This site asks a binder to do two chemical jobs at once: satisfy the backbone hydrogen bonds of an exposed strand edge, and cover the hydrophobic face of a neighbouring helix bordered by glutamates. The target was a putative pterin-4-alpha-carbinolamine dehydratase from Limnohabitans sp. 103DPR2. All structures and binding effects described here were predicted by computation, not measured in a laboratory.

Target sequence: MTLERLDPDQIEACMKNLHQWQHAVSESCITKEWRFANFKTAIAMLVKVSELAEQHNHHPEMVSAYTTVRIKLWTHDVQGLSTKDFELAQAIDNLVAQVF

Starting 67-residue minibinder: GKATIVFRYMDEELLDVEAIPKDEDGAAVLRFKNPDGEIPLEIRSEKARKMSAERLGDNVWRVTFEF

Here is the predicted structure of the unmutated complex.
Amino acid sequence: MTLERLDPDQIEACMKNLHQWQHAVSESCITKEWRFANFKTAIAMLVKVSELAEQHNHHPEMVSAYTTVRIKLWTHDVQGLSTKDFELAQAIDNLVAQVF
Amino acid sequence: GKATIVFRYMDEELLDVEAIPKDEDGAAVLRFKNPDGEIPLEIRSEKARKMSAERLGDNVWRVTFEF
């Protein structure tokens, strides 16, 4: 199955299934930020997201600035967004809701 | 596969890191050391076989997980 770049209507539809992710149109990516009670919790979240990304064979950009975590998803091979970005974004939302 | 995290530690300066591969505890561990030799930050992963860290500057670190 060939991985394909999503068009704007497809992106809009996928965004409806997510919680508080933002579409950065100029960068062709989706991003979300979380603020945790402390740095150790922020890092623990990132470790679990790294494990989840490995399961999905799709790896986000993950940055911590102290207690704030920012995750950016995009698909390099299509120079934009694909279904893999939205599948992982949903899995991350589920992980945070259930564990954190 | 591999995964990476970039973080900036804000509480104090981290000078060095000790990487301990997965052992009897069943987890890979990174121990970040301050100038006094204390370990104010420890990162653990039960899924990774090992982890590594490199300093990017200004207390910013990149951690690589090898699964």

The binder's first strand paired with target Met62 and Ser64, while side chains from its first, fourth and sixth strands lay against the helix.

## Round 1

Arg44Lys + Lys47Asn changed a binder arginine that grazed target Val47 and a loop lysine resting on target Glu51. In terms of binding, the pair presumably made the binder inferior to the running best, the starting design. The complex could not be modelled reliably, but losing a positive charge beside Glu51 may have hurt.

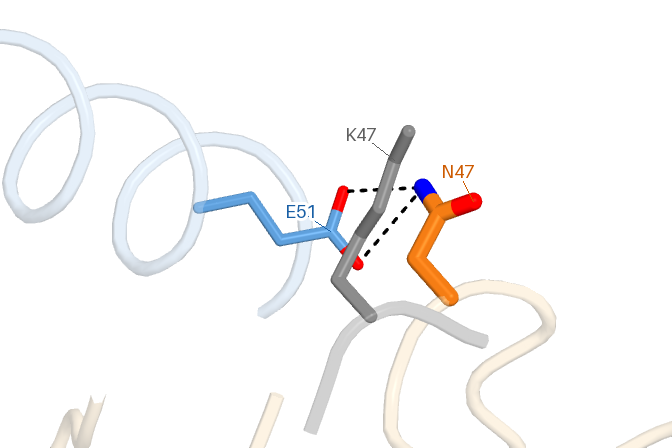
Binder Lys47Asn beside target Glu51, with the old side chain gray, the new one orange and the target blue. The close-ups each come from a single predicted structure, whose polar contacts are dashed; the description keeps to bonds found in a majority of the models.

## Round 2

Phe7Met + Met10Leu + Pro40Ala altered the binder where Phe7 touched target Phe39 and Ile43, Met10 touched target Tyr66, and Pro40 had no lasting contact. Predicted affinity increased, and this variant became the running best.

The new residues kept the same partners. Binder Ile5 also reached target Ile43, and binder Arg8 gained a backbone hydrogen bond to target Tyr66. Flexible Met7 may have let the strand settle, although no replacement was tested alone.

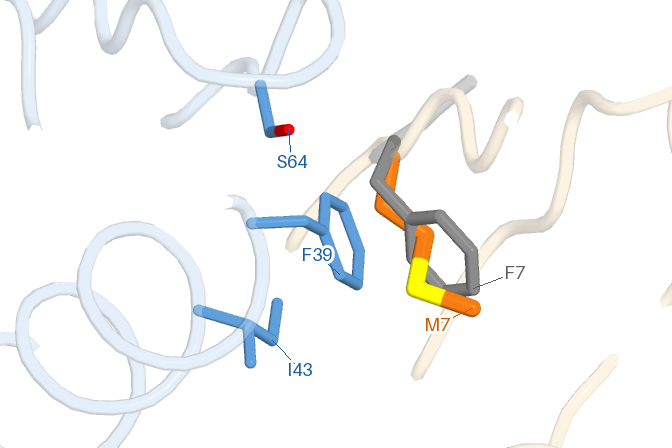
Binder Phe7Met with target Phe39, Ile43 and Ser64.

## Round 3

Before Ala3Val + Ile5Met, binder Ala3 touched target Ser50, and binder Ile5 lay against target Ile43, Leu46 and Met62. Carrying both replacements, the binder formed a stronger predicted interaction than the running best, and took its place.

Val3 added target Ala53 and His59, probably filling space that alanine had left empty, while Met5 kept isoleucine's partners. The gain came despite lost hydrogen bonds from binder Lys2 and Asp11.

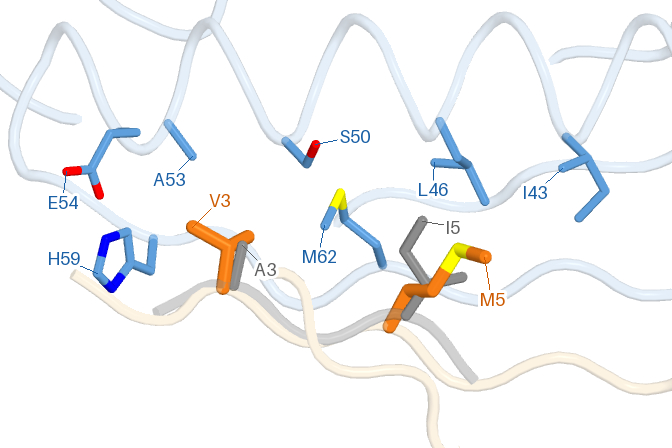
Binder Ala3Val + Ile5Met with target Ile43, Leu46, Ser50, Ala53, His59 and Met62.

## Round 4

Tyr9Trp + Leu41Ser + Phe65Leu changed two binder residues on target Phe39, plus the ring covering target Val47 and Ser50. The resulting binder was predicted to grip less firmly than the running best. Trp9 still met Phe39, but Ser41 hardly reached it and Leu65 lost Val47, suggesting thinner hydrophobic cover.

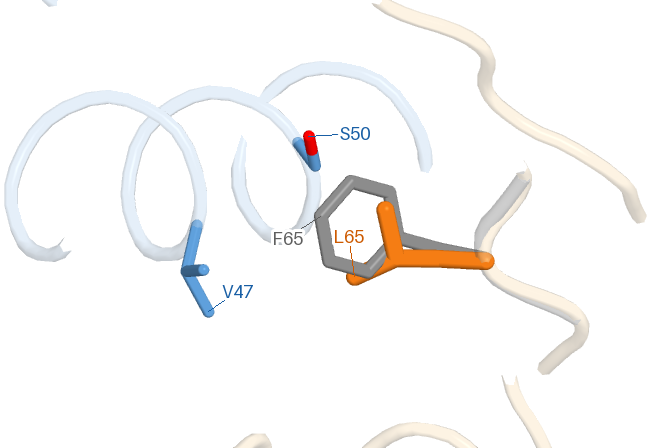
Binder Phe65Leu with target Val47 and Ser50.

## Round 5

Met5Phe + Leu41Trp enlarged binder Met5, which touched target Ile43, Leu46 and Met62, and binder Leu41, which touched target Phe39. Modelled binding was inferior to that of the running best. Phe5 added target Val47, and Trp41 added target Lys40 and Ile43. These extra contacts did not explain the loss; perhaps the rings fitted awkwardly.

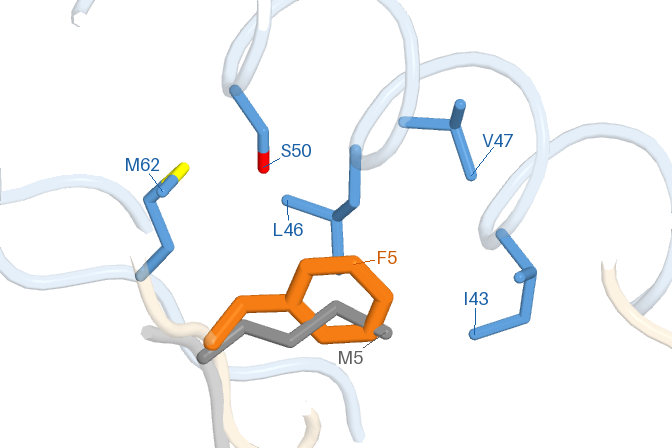
Binder Met5Phe with target Ile43, Leu46, Val47 and Met62.

## Round 6

Arg8Asp + Ser45Asp replaced binder Arg8, whose backbone paired with target Ser64, and binder Ser45, which brushed target Val47 and Glu51. Computed affinity decreased relative to the running best. Asp8 kept the pairing and also bonded to the backbone of target Tyr66, but Asp45 pressed against Val47 and Glu51. Repulsion from that glutamate was a likely cost.

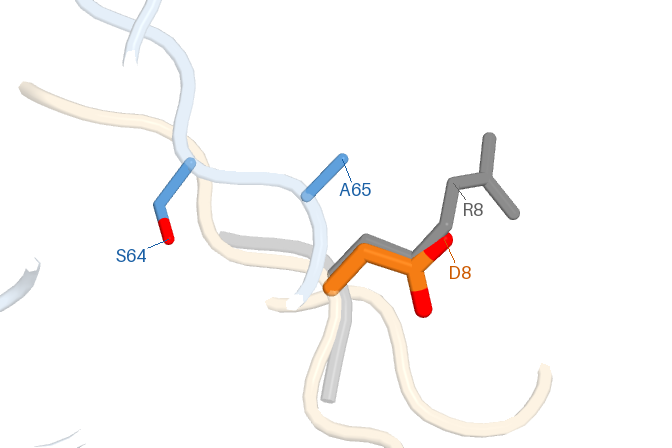
Binder Arg8Asp with target Ser64 and Ala65.

## Round 7

Leu10Val + Leu41Val + Phe67Val trimmed the binder's leucines on target Tyr66 and Phe39, and its ring across target Ser50, Glu51 and Glu54. With these valines, the predicted interaction was weaker than that of the running best. Val10 and Val41 kept their partners, but Val67 reached only Glu54. Uncovering the helix may have outweighed new loop contacts with Tyr66.

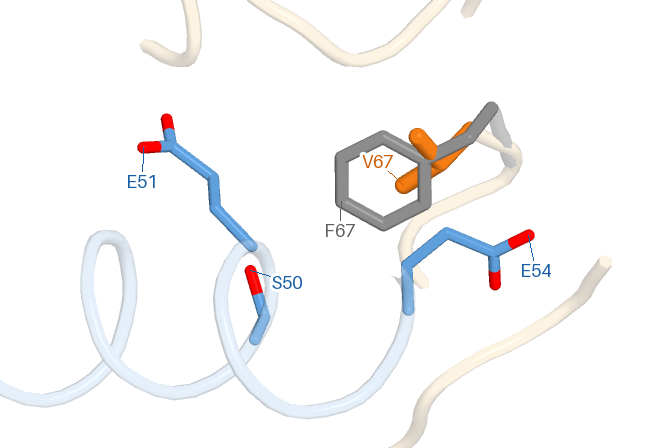
Binder Phe67Val with target Ser50, Glu51 and Glu54.

## Round 8

Lys47Asn + Phe65Tyr changed the binder's lysine on target Glu51 and its ring on target Val47 and Ser50. This yielded a binder expected to grip far less firmly than the running best. No dependable bound structure emerged, so a lost charge attraction and a hydroxyl buried near Val47 remained only possible causes.

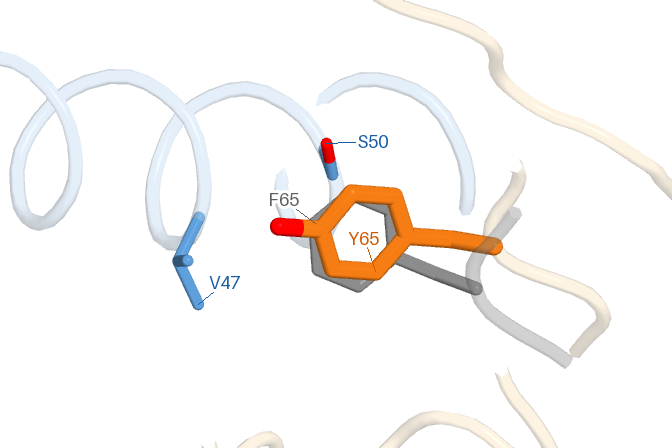
Binder Phe65Tyr with target Val47 and Ser50.

## Round 9

Lys2Phe + Leu10Phe + Lys47Leu replaced a binder lysine skimming target Glu54 and His59, the leucine on target Tyr66, and the lysine on target Glu51. Together they presumably left binding inferior to that of the running best. Phe2 stayed peripheral, Phe10 made no stable contact, and Leu47 met Glu51 without a complementary charge. The binder had apparently given up attraction without gaining packing.

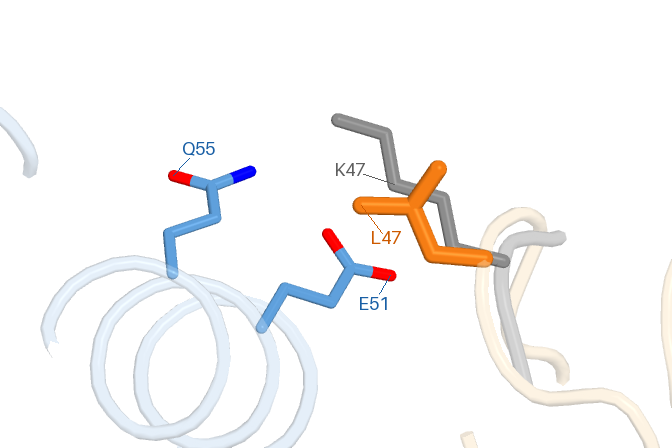
Binder Lys47Leu with target Glu51 and Gln55.

## Round 10

Leu10Val + Phe65Trp shortened the binder's leucine on target Tyr66 and enlarged its ring on target Val47 and Ser50. Predicted affinity roughly matched that of the running best, which was retained. Val10 kept Tyr66, and Trp65 extended to target Leu46 and Met62. There seemed to be room for the larger ring, though the two effects may have cancelled.

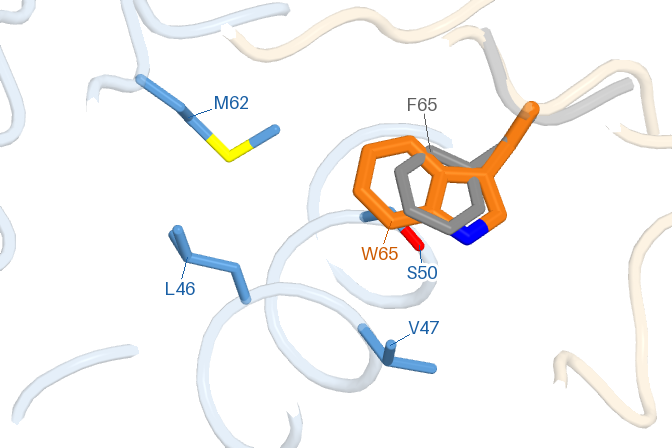
Binder Phe65Trp with target Leu46, Val47, Ser50 and Met62.

## Round 11

Met5Ile + Tyr9Trp changed the binder's methionine against target Ile43, Leu46 and Met62, and its tyrosine on target Phe39. Carrying these, the binder formed a far weaker modelled interaction than the running best. Ile5 lost target Ile43, plausibly through its shorter reach. Trp9 kept Phe39 but could also have contributed.

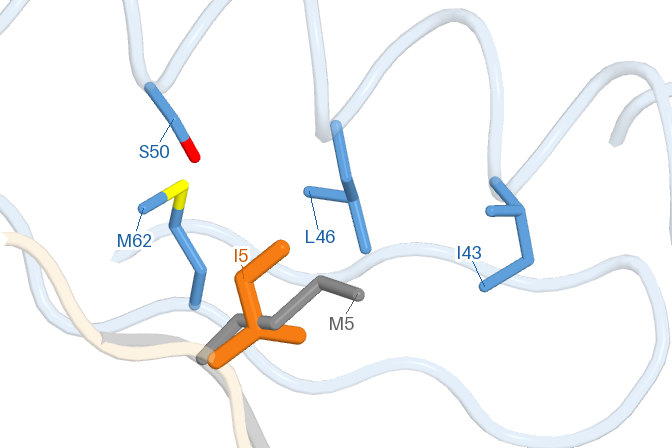
Binder Met5Ile with target Ile43, Leu46, Ser50 and Met62.

## Round 12

Lys2Arg + Val3Thr + Met7Phe altered the binder's first strand. Lys2 had skimmed target Glu54 and His59, Val3 had touched target Ser50, Ala53 and His59, and Met7 had covered target Phe39 and Ile43. The predicted grip was less firm than that of the running best.

Thr3 and the Arg2 backbone hydrogen-bonded to His59, but the Ala53 contact disappeared, while Phe7 kept methionine's partners. Polar bonds may have been a poor exchange for nonpolar packing.

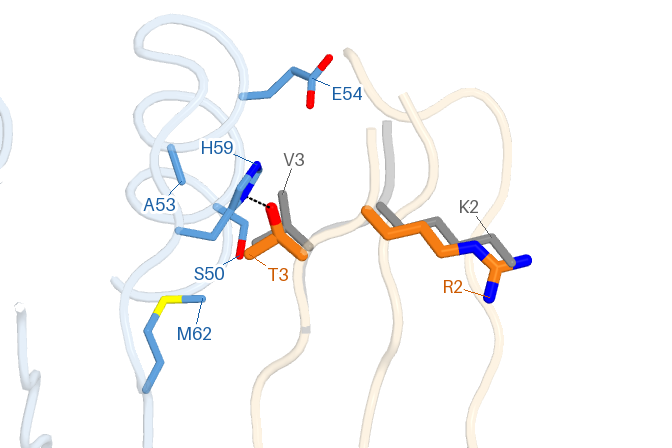
Binder Lys2Arg + Val3Thr with target Ser50, Ala53, Glu54 and His59.

## Round 13

Leu10Phe + Asp11Glu changed the binder loop where Leu10 touched target Tyr66 and Asp11 had no persistent partner. The pair presumably made binding superior to that of the running best, and was carried forward.

Phe10 lay against Tyr66, while Glu11 remained free. Aromatic packing may have helped, but Phe10 had missed this contact in round 9, so its value probably depended on the accompanying replacements.

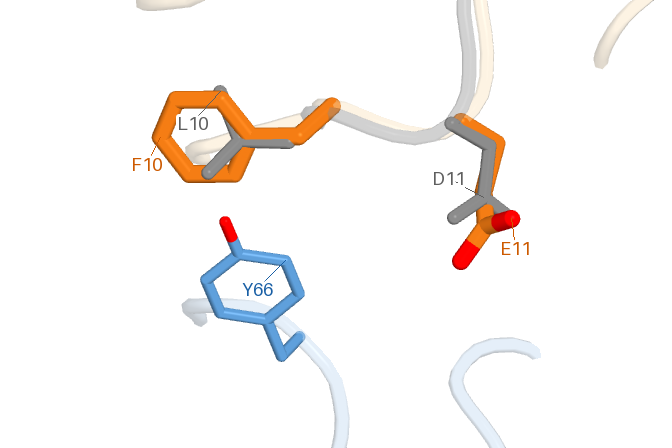
Binder Leu10Phe + Asp11Glu with target Tyr66.

## Round 14

Tyr9Trp + Phe10Leu replaced the binder's rings on target Phe39 and Tyr66. Computed affinity fell sharply relative to the running best. Trp9 still touched Phe39, but Leu10 only grazed Tyr66. Leucine had packed there in earlier designs, so the bulky tryptophan may have displaced the loop.

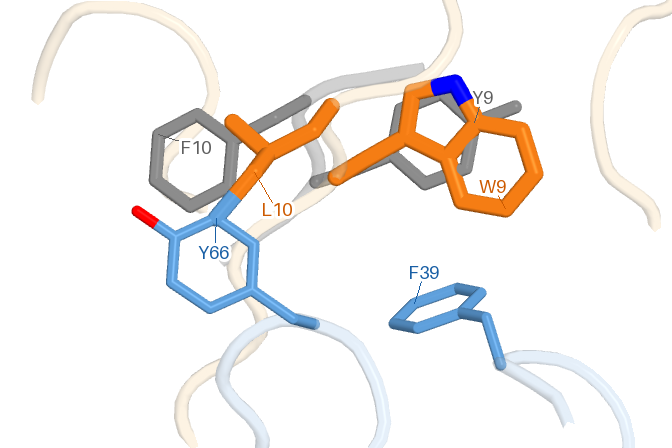
Binder Tyr9Trp + Phe10Leu with target Phe39 and Tyr66.

## Round 15

Ser45Phe + Lys47Arg changed the binder's serine at the edge of target Val47 and Glu51, and its lysine on Glu51. The predicted interaction was far weaker than that of the running best. The binder could not be placed with confidence. Since arginine preserved the charge, crowding was one possible explanation.

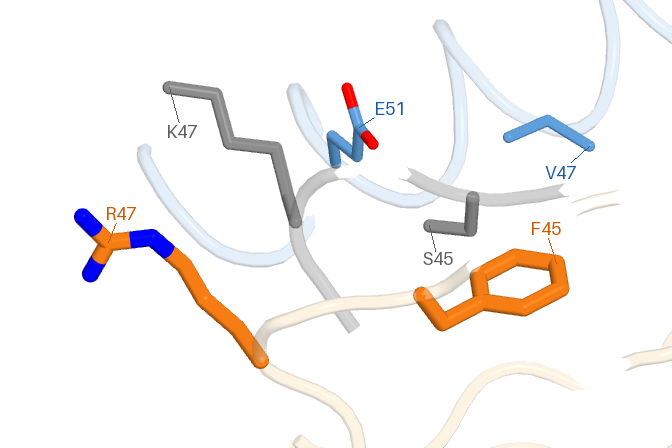
Binder Ser45Phe + Lys47Arg with target Val47 and Glu51.

## Round 16

Before Val6Gln + Arg8Trp, binder Val6 paired through its backbone with target Met62 and Ser64, while binder Arg8 paired with Ser64 and touched target Ala65. The replacements yielded a binder predicted to grip more firmly than the running best, and both were kept.

Those contacts persisted, and binder Val3 regained packing against target His59. Tryptophan may have covered Ala65 better, but the contacts offered no clear explanation.

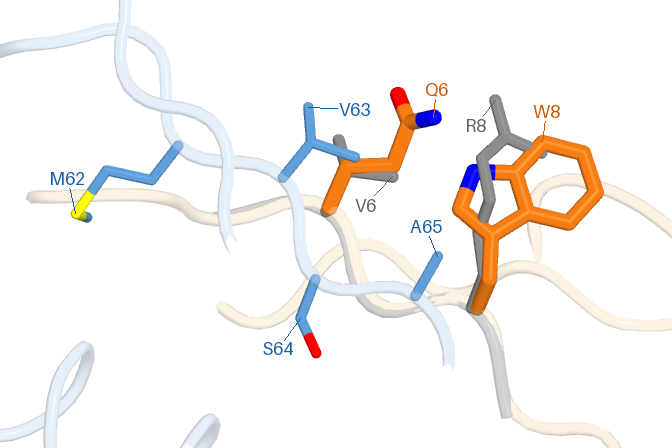
Binder Val6Gln + Arg8Trp with target Met62, Val63, Ser64 and Ala65.

## What the predictions favored

The overall best design combined rounds 2, 3, 13 and 16, and was predicted to bind far better than the start, with a confidently modelled interface.

Final sequence: GKVTMQMWYFEEELLDVEAIPKDEDGAAVLRFKNPDGEIALEIRSEKARKMSAERLGDNVWRVTFEF

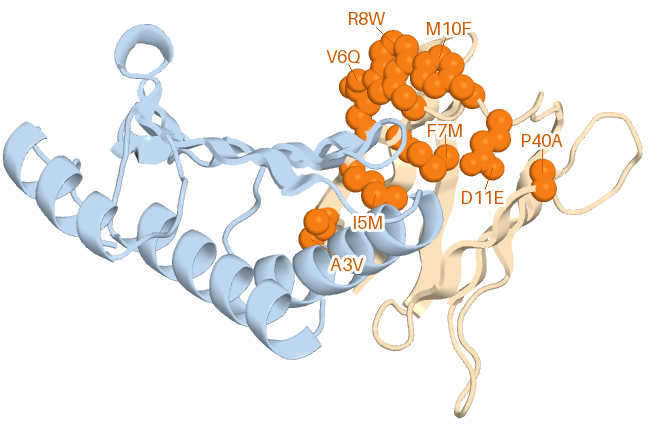
The final complex, with the target pale blue, the binder pale orange and side chains that differ from the start as orange spheres.

Replacements always came in groups, so preferences at single positions are inferences. The predictions favored backbone pairing from binder positions 6 and 8, best as glutamine and tryptophan, to target Met62 and Ser64. Along that strand they favored nonpolar binder side chains: compact Val3 near target Ala53, and flexible Met5 and Met7 around target Ile43.

Binder Tyr9 and Leu41 suited target Phe39, and binder Phe10 suited target Tyr66. Binder Ile43, never varied, covered the helix along with the large nonpolar rings at 65 and 67. Beside target Glu51, the favored binder residues were small, neutral Ser45 and positive Lys47.

Predicted binding was poorer in binders with threonine at 3, phenylalanine at 5, tryptophan at 9, smaller or much larger residues at 41, acid or bulk at 45, any tested replacement of Lys47, tyrosine at 65, or smaller aliphatic residues at 65 or 67.